The target was a HicB family antitoxin from a type II toxin-antitoxin system of Atribacterota: MGYWAVVEKREKEFYACFPDIVDLEVRSKTIEEIKVLLKESLAERLQFLNKTDKPRPIARFNPTAQTTNPKKIPLYVFEFLYIKTE

The starting binder was a nanobody (VHH) of 126 residues: QVQLQESGGGLVQPGSSLRLSCAASGFSFRLRGMHWVRQAPGKGPEWVSIINHTGDETNYATSVKGRFSISRDNPSKTLYLQMNSLRPEDSAVYYCARDKIYGSDVEGRLGAIDYRGQGTQVTVSS

Modelled complex:
């Protein structure tokens, strides 16, 4: 179980977020650090939600689904990463 | 609970140095960029400095560049501001603040702050 993240390459850095998780944004100069930050920030958010008895965000976004319209994928996406929760 | 607690402010003469500290708790300090912001009486907040989550990149407002140095110690969850060659115009309440973005891009943006502390007063006068 996990969530898809979208990674954008900007002029001097990478930016990433989870389409299904609000207010969780990640930036770094390297894709390797982006992967680390995505995993750790997701774990922190889910731990917080669990501690406050709030439900996990529903994982609705899946860029590999055959029903995904290619024109709905943002043009700025550099990479899609699947981040497991366990 | 997120807590940021500044200390180290005081009344000093022009040309003096001060070192501010900020103790962080209630969040993963090592994942977040951190800022210093200051506010003088009757003025809006002024961004001072940023440091990324690992401490390897920093940036400063032009008014303090060359005089102030931001640093962090992730094991102790502590942020620092070394202030040298202090001037009367540096007098303000100084706030430690957390960047809402994980990692941080070291751009000085007040809108990127989601928490700040209570502040510590710095007064520079003869």
């Amino acid at each position: 179980m996990g969530y898809w993240a979208v990674v954008e390459k900007r002029e001097k850095e990478f930016y990433a977020c989870f389409p299904d998780i609000v207010d969780l944004e990640v930036r770094s100069k390297t894709i390797e650090e982006i992967k680390v930050l995505l995993k750790e920030s997701l774990a922190e958010r889910l731990q917080f939600l669990n501690k406050t008895d709030k439900p996990r965000p529903i994982a609705r976004f899946n860029p590999t689904a055959q029903t995904t319209n290619p024109k709905k994928i943002p043009l700025y996406v550099f990479e899609f990463l699947y981040i497991k929760t366990e | 609970q997120v807590q940021l607690q500044e200390s180290g402010g005081g009344l000093v003469q022009p040309g003096s140095s001060l070192r501010l500290s900020c103790a962080a708790s209630g969040f993963s300090f090592r994942l977040r960029g951190m800022h210093w912001v200051r506010q003088a009486p009757g003025k809006g907040p002024e961004w001072v400095s940023i440091i990324n989550h690992t401490g390897d990149e920093t940036n400063y407002a032009t008014s303090v560049k060359g005089r102030f140095s931001i640093s962090r110690d992730n094991p102790s969850k502590t942020l620092y501001l070394q202030m040298n060659s202090l001037r009367p115009e540096d007098s303000a309440v100084y706030y430690c603040a957390r960047d809402k973005i994980y990692g941080s891009d070291v751009e000085g943006r007040l809108g990127a702050i989601d928490y700040r502390g209570q502040g510590t007063q710095v007064t520079v006068s003869s």

The site on the target comprised strand residues Y15, E25, V26, R27 and S28, loop residues D23, L24 and K29, and helix residues E33, L37, E40, S41 and E44. Every structure and every effect on binding described here was computed, not measured. Numbering runs sequentially along each chain and follows no antibody scheme. All swaps were in the binder, and each trial was built on the current lead, meaning the best design up to that point.

In trial 1, for I101->Q + D105->S, predicted binding was lower than that of the starting design. Both swaps lay in CDR3, where one replaced a branched hydrocarbon with a polar amide and the other removed a negative charge. Neither the start nor the variant could be placed reliably on the target, so no particular contact could be blamed.

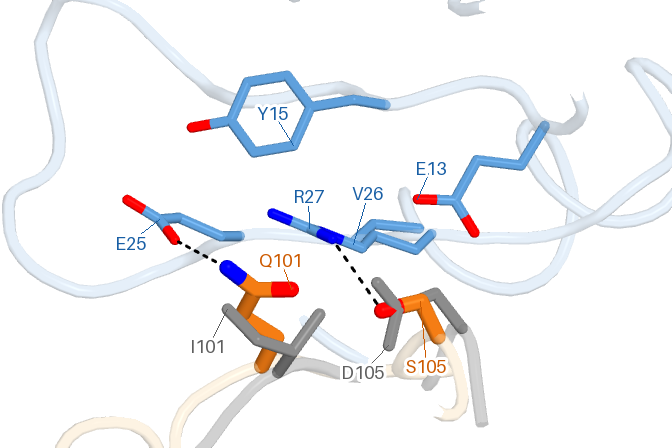
Binder swaps I101->Q + D105->S, with old side chains in gray, new ones in orange, and target E13, Y15, E25, V26 and R27 in blue. Throughout, dashed lines are the polar contacts of just the one model drawn; the discussion ignores those that don't recur across predictions.

In trial 2, the E57->D + I101->W variant seemed to have lower modelled affinity than the current lead. The CDR2 acid became shorter while keeping its charge, and CDR3 took on a bulky indole. The binding geometry remained uncertain, and the effects of the two swaps could not be separated.

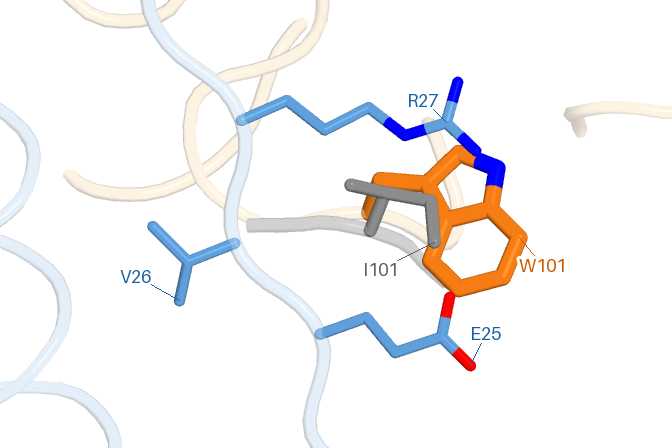
Binder swap I101->W beside target E25, V26 and R27.

Trial 3 made R30->N + H53->R + G103->E, and the predicted consequence was weakened binding. CDR1 lost a positive charge, CDR2 gained one, and a flexible CDR3 glycine became an acid. Replacing glycine can restrict the shapes a loop adopts, but there was no dependable complex in which to check that idea.

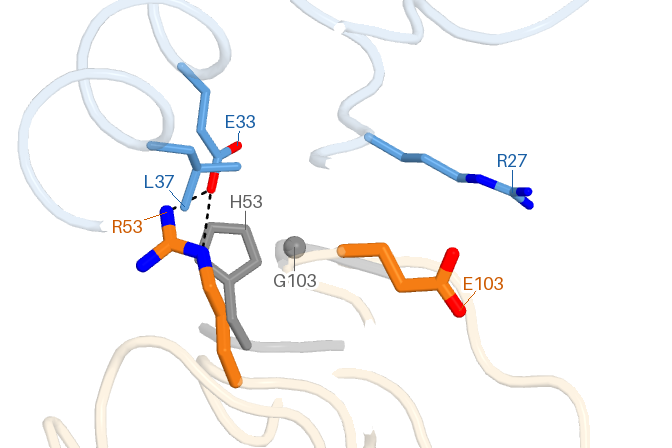
Binder swaps H53->R + G103->E with target R27, E33 and L37.

In trial 4, L31->K + I101->Q was expected to lower affinity for the target. Hydrophobic side chains in CDR1 and CDR3 gave way to a charged one and a polar one, both more costly to bury. The variant found no convincing placement either, leaving the cause open.

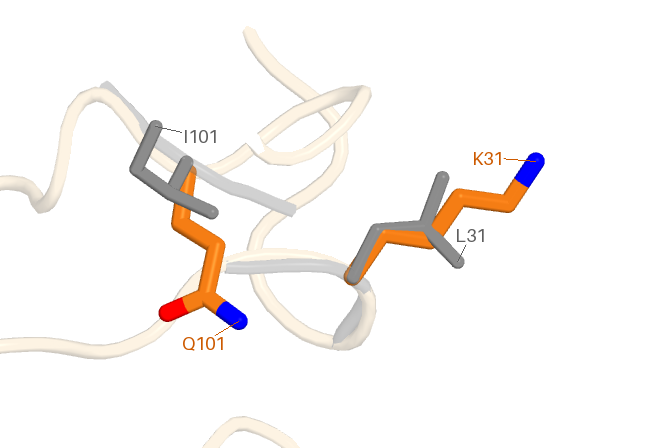
Binder swaps L31->K + I101->Q, with the old binder laid onto the new pose and no target residue close enough to be drawn.

Against the current lead, Y102->K + D105->N + R109->K in trial 5 likely lost on predicted binding. CDR3 gave up an aromatic ring and an acid, becoming more positive overall. Although the site was rich in acids, this shift in charge did not produce a well-defined complex.

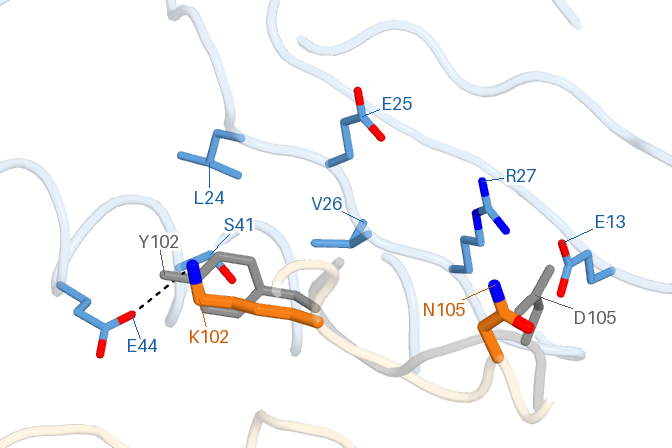
Binder swaps Y102->K + D105->N among target residues including L24, V26, R27 and E44.

In trial 6, for S28->N + R32->K + Y102->N, computed binding was lower. The CDR1 swaps were fairly conservative, keeping position 28 polar and position 32 positive, while the CDR3 tyrosine shrank to a small amide. The contacts were again too uncertain to interpret, and the starting design remained the current lead.

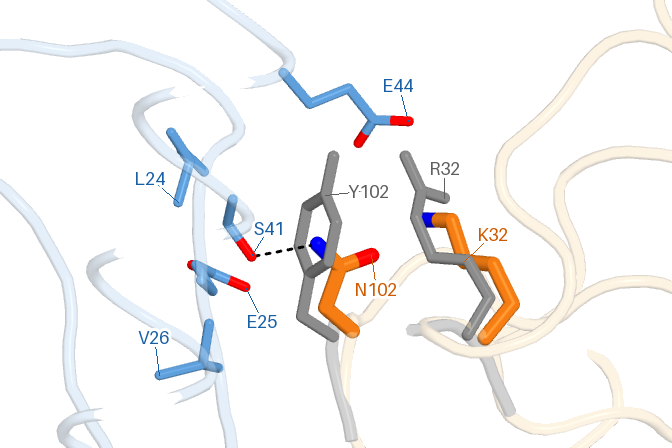
Binder swaps R32->K + Y102->N near target L24, E25, V26, S41 and E44.

In trial 7, the R30->Y variant appeared to have higher predicted affinity, and it became the current lead. With this single CDR1 swap, the nanobody settled into a credible position. Y30 lay against target E40 on the helix and hydrogen-bonded to it. A tyrosine offers a flat ring to cover the aliphatic part of a glutamate and a hydroxyl to meet its carboxylate, which may have anchored the loop better than a flexible arginine did.

The rest of the interface could now be read. CDR3 ran along the target strand, with backbone hydrogen bonds from binder Y102 to target E25 and R27, and from binder S104 to target R27.

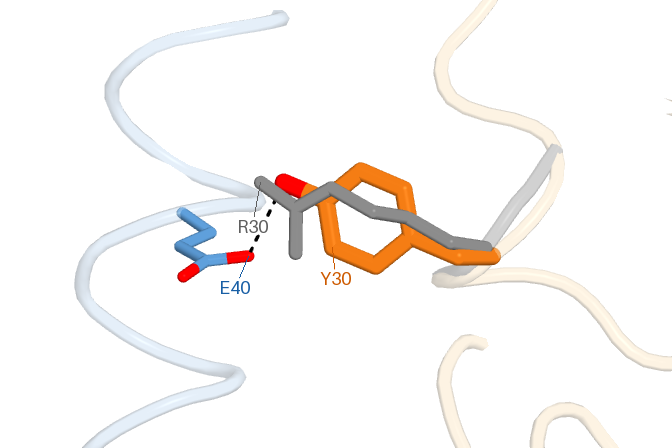
Binder swap R30->Y beside target E40.

Trial 8 made Y30->R + D105->S, and the predicted consequence was greatly weakened binding. The reversion removed the ring that had rested on target E40, while serine replaced an aspartate that had packed against target R27 and formed a salt bridge with it. The complex was no longer well defined, plausibly because its holds on the helix and the strand were loosened together.

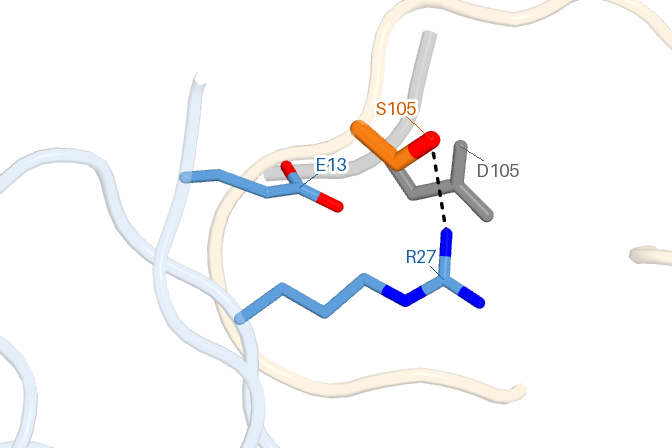
Binder swap D105->S with target E13 and R27.

In trial 9, Y30->R + D105->S + V106->T was expected to leave affinity about unchanged, and the current lead was kept. Here binder R30 formed a salt bridge with target E40, and S105 only grazed target E13 and R27. The sole difference from trial 8 was V106->T, which therefore made up a large deficit in this background. Contacts at position 106 did not explain the recovery, since neither residue there touched the target consistently. Threonine resembles valine in shape but carries a hydroxyl, so an effect on the conformation or solvation of CDR3 was possible.

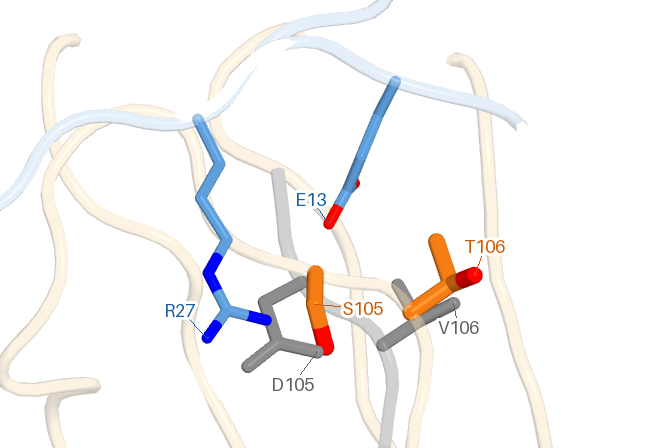
Binder swaps D105->S + V106->T with target E13 and R27.

Against the current lead, I101->A + D105->W in trial 10 likely tied on predicted binding, and it was not adopted. Alanine still met target E25 and R27, as isoleucine had. Tryptophan gave up the salt bridge to target R27 but stayed packed against it, and binder Y102 gained packing against target E44. Indole rings pair well with arginine, which may have offset the lost charge pair.

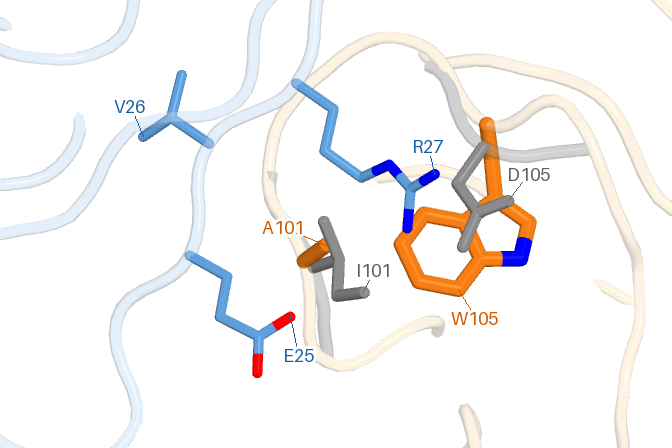
Binder swaps I101->A + D105->W along target E25, V26 and R27.

In trial 11, for S104->D, predicted binding was far lower. The serine had bonded to target R27 through its backbone, which aspartate could in principle also do, yet the variant lost any reliable placement. The new acid sat directly beside binder D105, in a loop that also held D99 and E107. Crowded negative charge may have disturbed the stretch of CDR3 that paired with the strand.

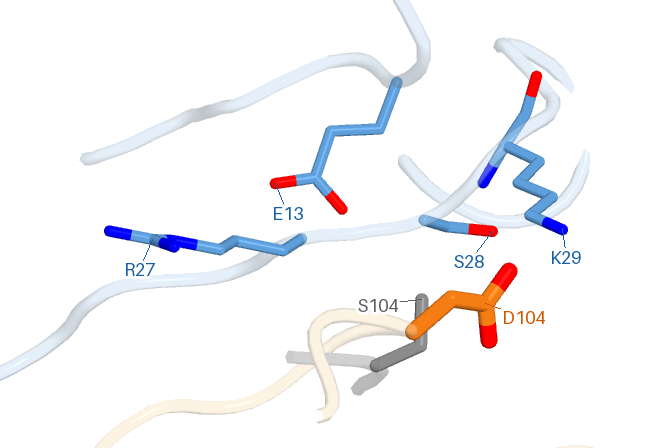
Binder swap S104->D, with the variant laid onto the earlier design's pose, near target E13, R27, S28 and K29.

In trial 12, the F27->I + I101->N + S104->G variant seemed to have much lower modelled affinity than the current lead. Binder F27 had only brushed target E44, whereas I101 had rested on target E25 and R27, and S104 had joined in the backbone pairing. The variant had no clear docking position. A polar amide at a packing position or a looser backbone could have been responsible, though no swap was tested separately.

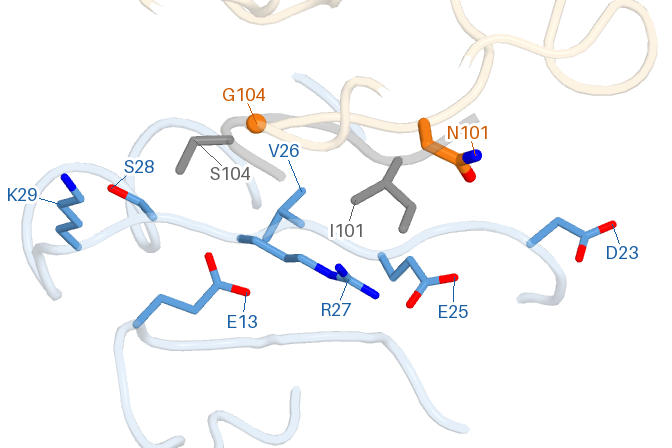
Binder swaps I101->N + S104->G with target residues including E25, V26, R27 and K29.

Trial 13 made Y102->F, and the computed consequence was weakened binding. Besides its backbone bonds, the tyrosine had nestled against target L24, V26 and S41, between strand and helix, and hydrogen-bonded to target E44. Phenylalanine kept the ring and lacked only the hydroxyl, yet the placement became uncertain. This suggested that the polar link to E44 mattered and that hydrophobic packing alone was not enough.

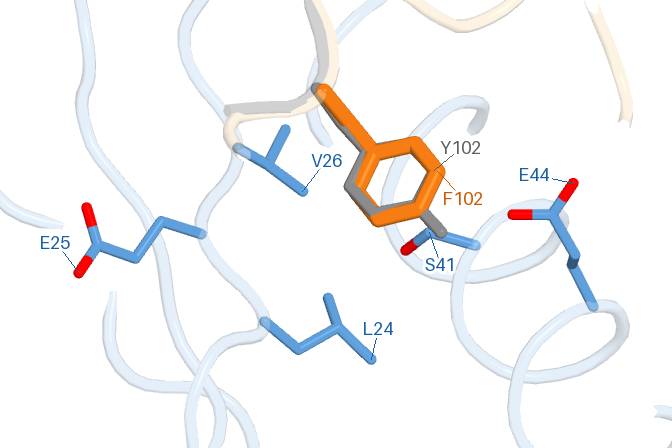
Binder swap Y102->F among target L24, E25, V26, S41 and E44.

In trial 14, E57->H + S104->R was expected to lower affinity. Binder E57 had formed a salt bridge with target K29, which histidine could not reproduce. Arginine brought a long, positive side chain to a position whose backbone had been bonded to target R27. Both swaps seemed poorly matched to this basic patch, but without a trustworthy complex for the variant that remained an inference.

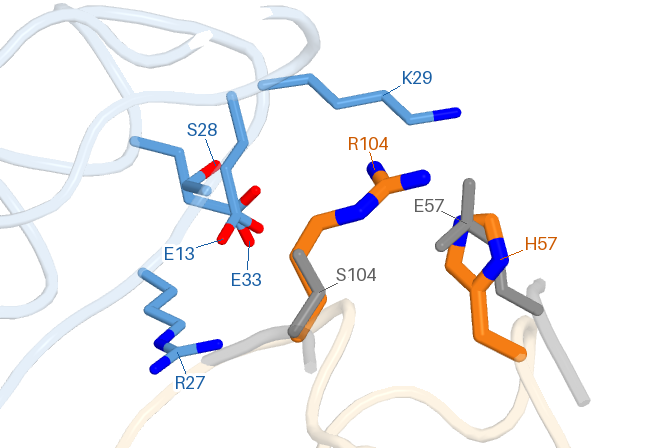
Binder swaps E57->H + S104->R near target E13, R27, S28, K29 and E33.

Against the current lead, D99->N + S104->D + D105->W in trial 15 likely won on predicted binding, and all three swaps were carried forward. D104 kept the backbone bond to target R27 and added a salt bridge to target K29. W105 lay against target R27 without the former salt bridge, and position 99 made no lasting target contact before or after. Elsewhere, binder H53 lost its packing on target E33, while binder R109 no longer sat close to the like charge of target R27.

S104->D had been strongly unfavorable alone, so its setting evidently mattered. Removing the acids at 99 and 105 may have let the loop accommodate one at 104, within reach of the lysine. The share owed to each swap was not isolated.

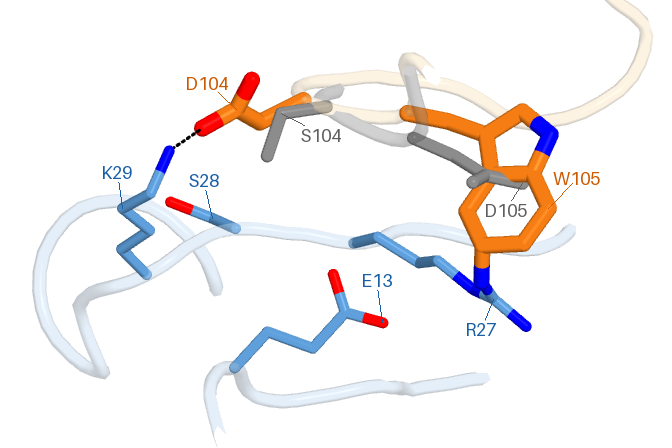
Binder swaps S104->D + D105->W with target E13, R27, S28 and K29.

In trial 16, for L31->F + Y102->G, modelled binding was far lower. Binder L31 had leaned on target E40, and Y102 had spanned the strand and helix. Glycine removed both the ring that met target L24, V26 and S41 and the hydroxyl that reached target E44, and no well-defined complex remained. Given trial 13, that loss was the likelier cause, although the larger side chain at 31 could also have fitted badly.

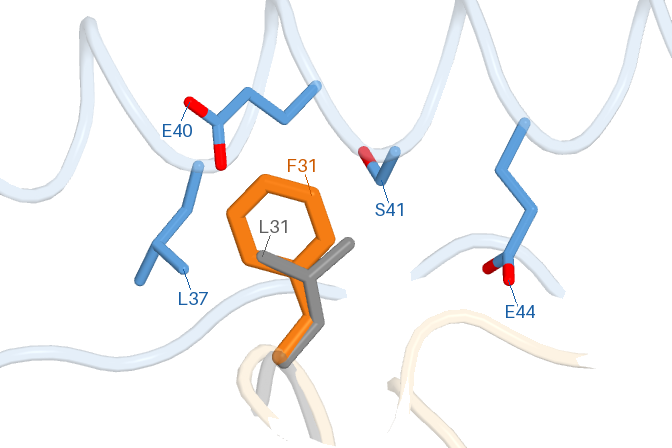
Binder swap L31->F, with the variant laid onto the earlier design's pose, beside target L37, E40, S41 and E44.

In trial 17, the I101->A + V106->T variant appeared to have far higher predicted affinity, and it became the current lead. Isoleucine had contacted target E25, V26 and R27, whereas alanine touched only E25, and binder W105 gained packing against target Y15. Position 106 still had no persistent partner on the target. A smaller residue at 101 may have let CDR3 settle so that the tryptophan reached the aromatic ring. Threonine may also have helped indirectly, as in trial 9, so neither swap could take sole credit.

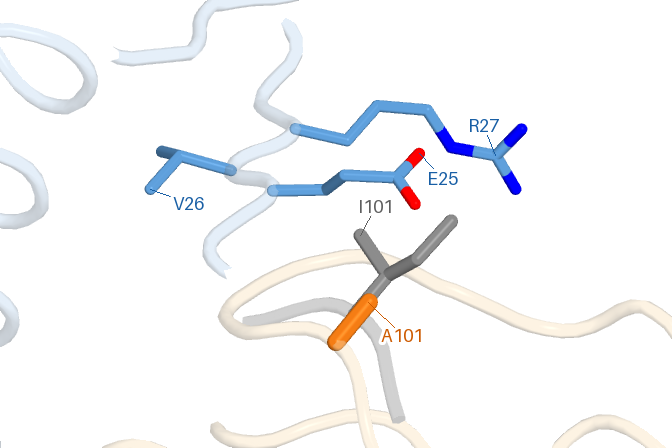
Binder swap I101->A beside target E25, V26 and R27.

The best design overall came from trial 17 and carried R30->Y + D99->N + I101->A + S104->D + D105->W + V106->T: QVQLQESGGGLVQPGSSLRLSCAASGFSFYLRGMHWVRQAPGKGPEWVSIINHTGDETNYATSVKGRFSISRDNPSKTLYLQMNSLRPEDSAVYYCARNKAYGDWTEGRLGAIDYRGQGTQVTVSS

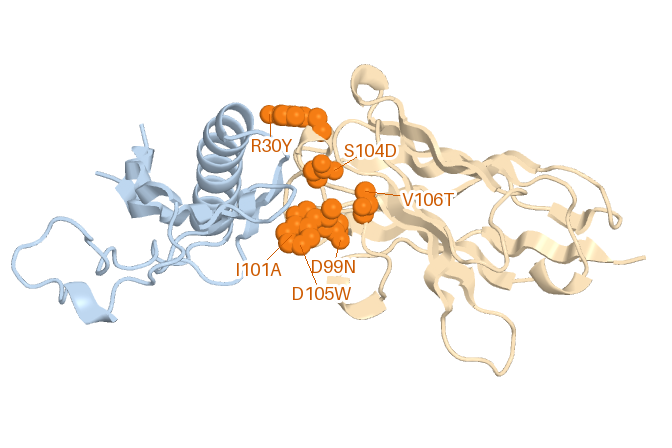
The whole final complex, with the target in pale blue, the binder in pale orange and the side chains that differ from the start as orange spheres.

This design was predicted to bind far better than the start, though its interface was modelled with only moderate confidence. The predictions favored a CDR3 whose backbone, at 102 and 104, paired with the target strand at E25 and R27. Tyrosine at 102 was central, supplying a ring for target L24, V26 and S41 and a hydroxyl for target E44. Around it, the favored combination was a small residue at 101, an acid at 104 facing target K29, and a broad aromatic at 105 across target Y15, E25 and R27. Neutral polar residues at 99 and 106 accompanied these without steady contacts of their own.

On the helix, the predictions favored tyrosine at binder position 30, which joined L31 against target E40. Binder S28 and R32 engaged target E44, and binder H53 again met target E33, with packing and a hydrogen bond. Binder E57 and E107 formed salt bridges with target K29 and R27 respectively, and binder K100 rested on target D23, although none of these supporting residues was tested alone.

The predictions argued against replacing Y102, even with phenylalanine, and against adding an acid at 104 while those at 99 and 105 remained. Variants with an amide or tryptophan at 101, or glycine or arginine at 104, also fared poorly, but always alongside other swaps, so those cautions were less certain.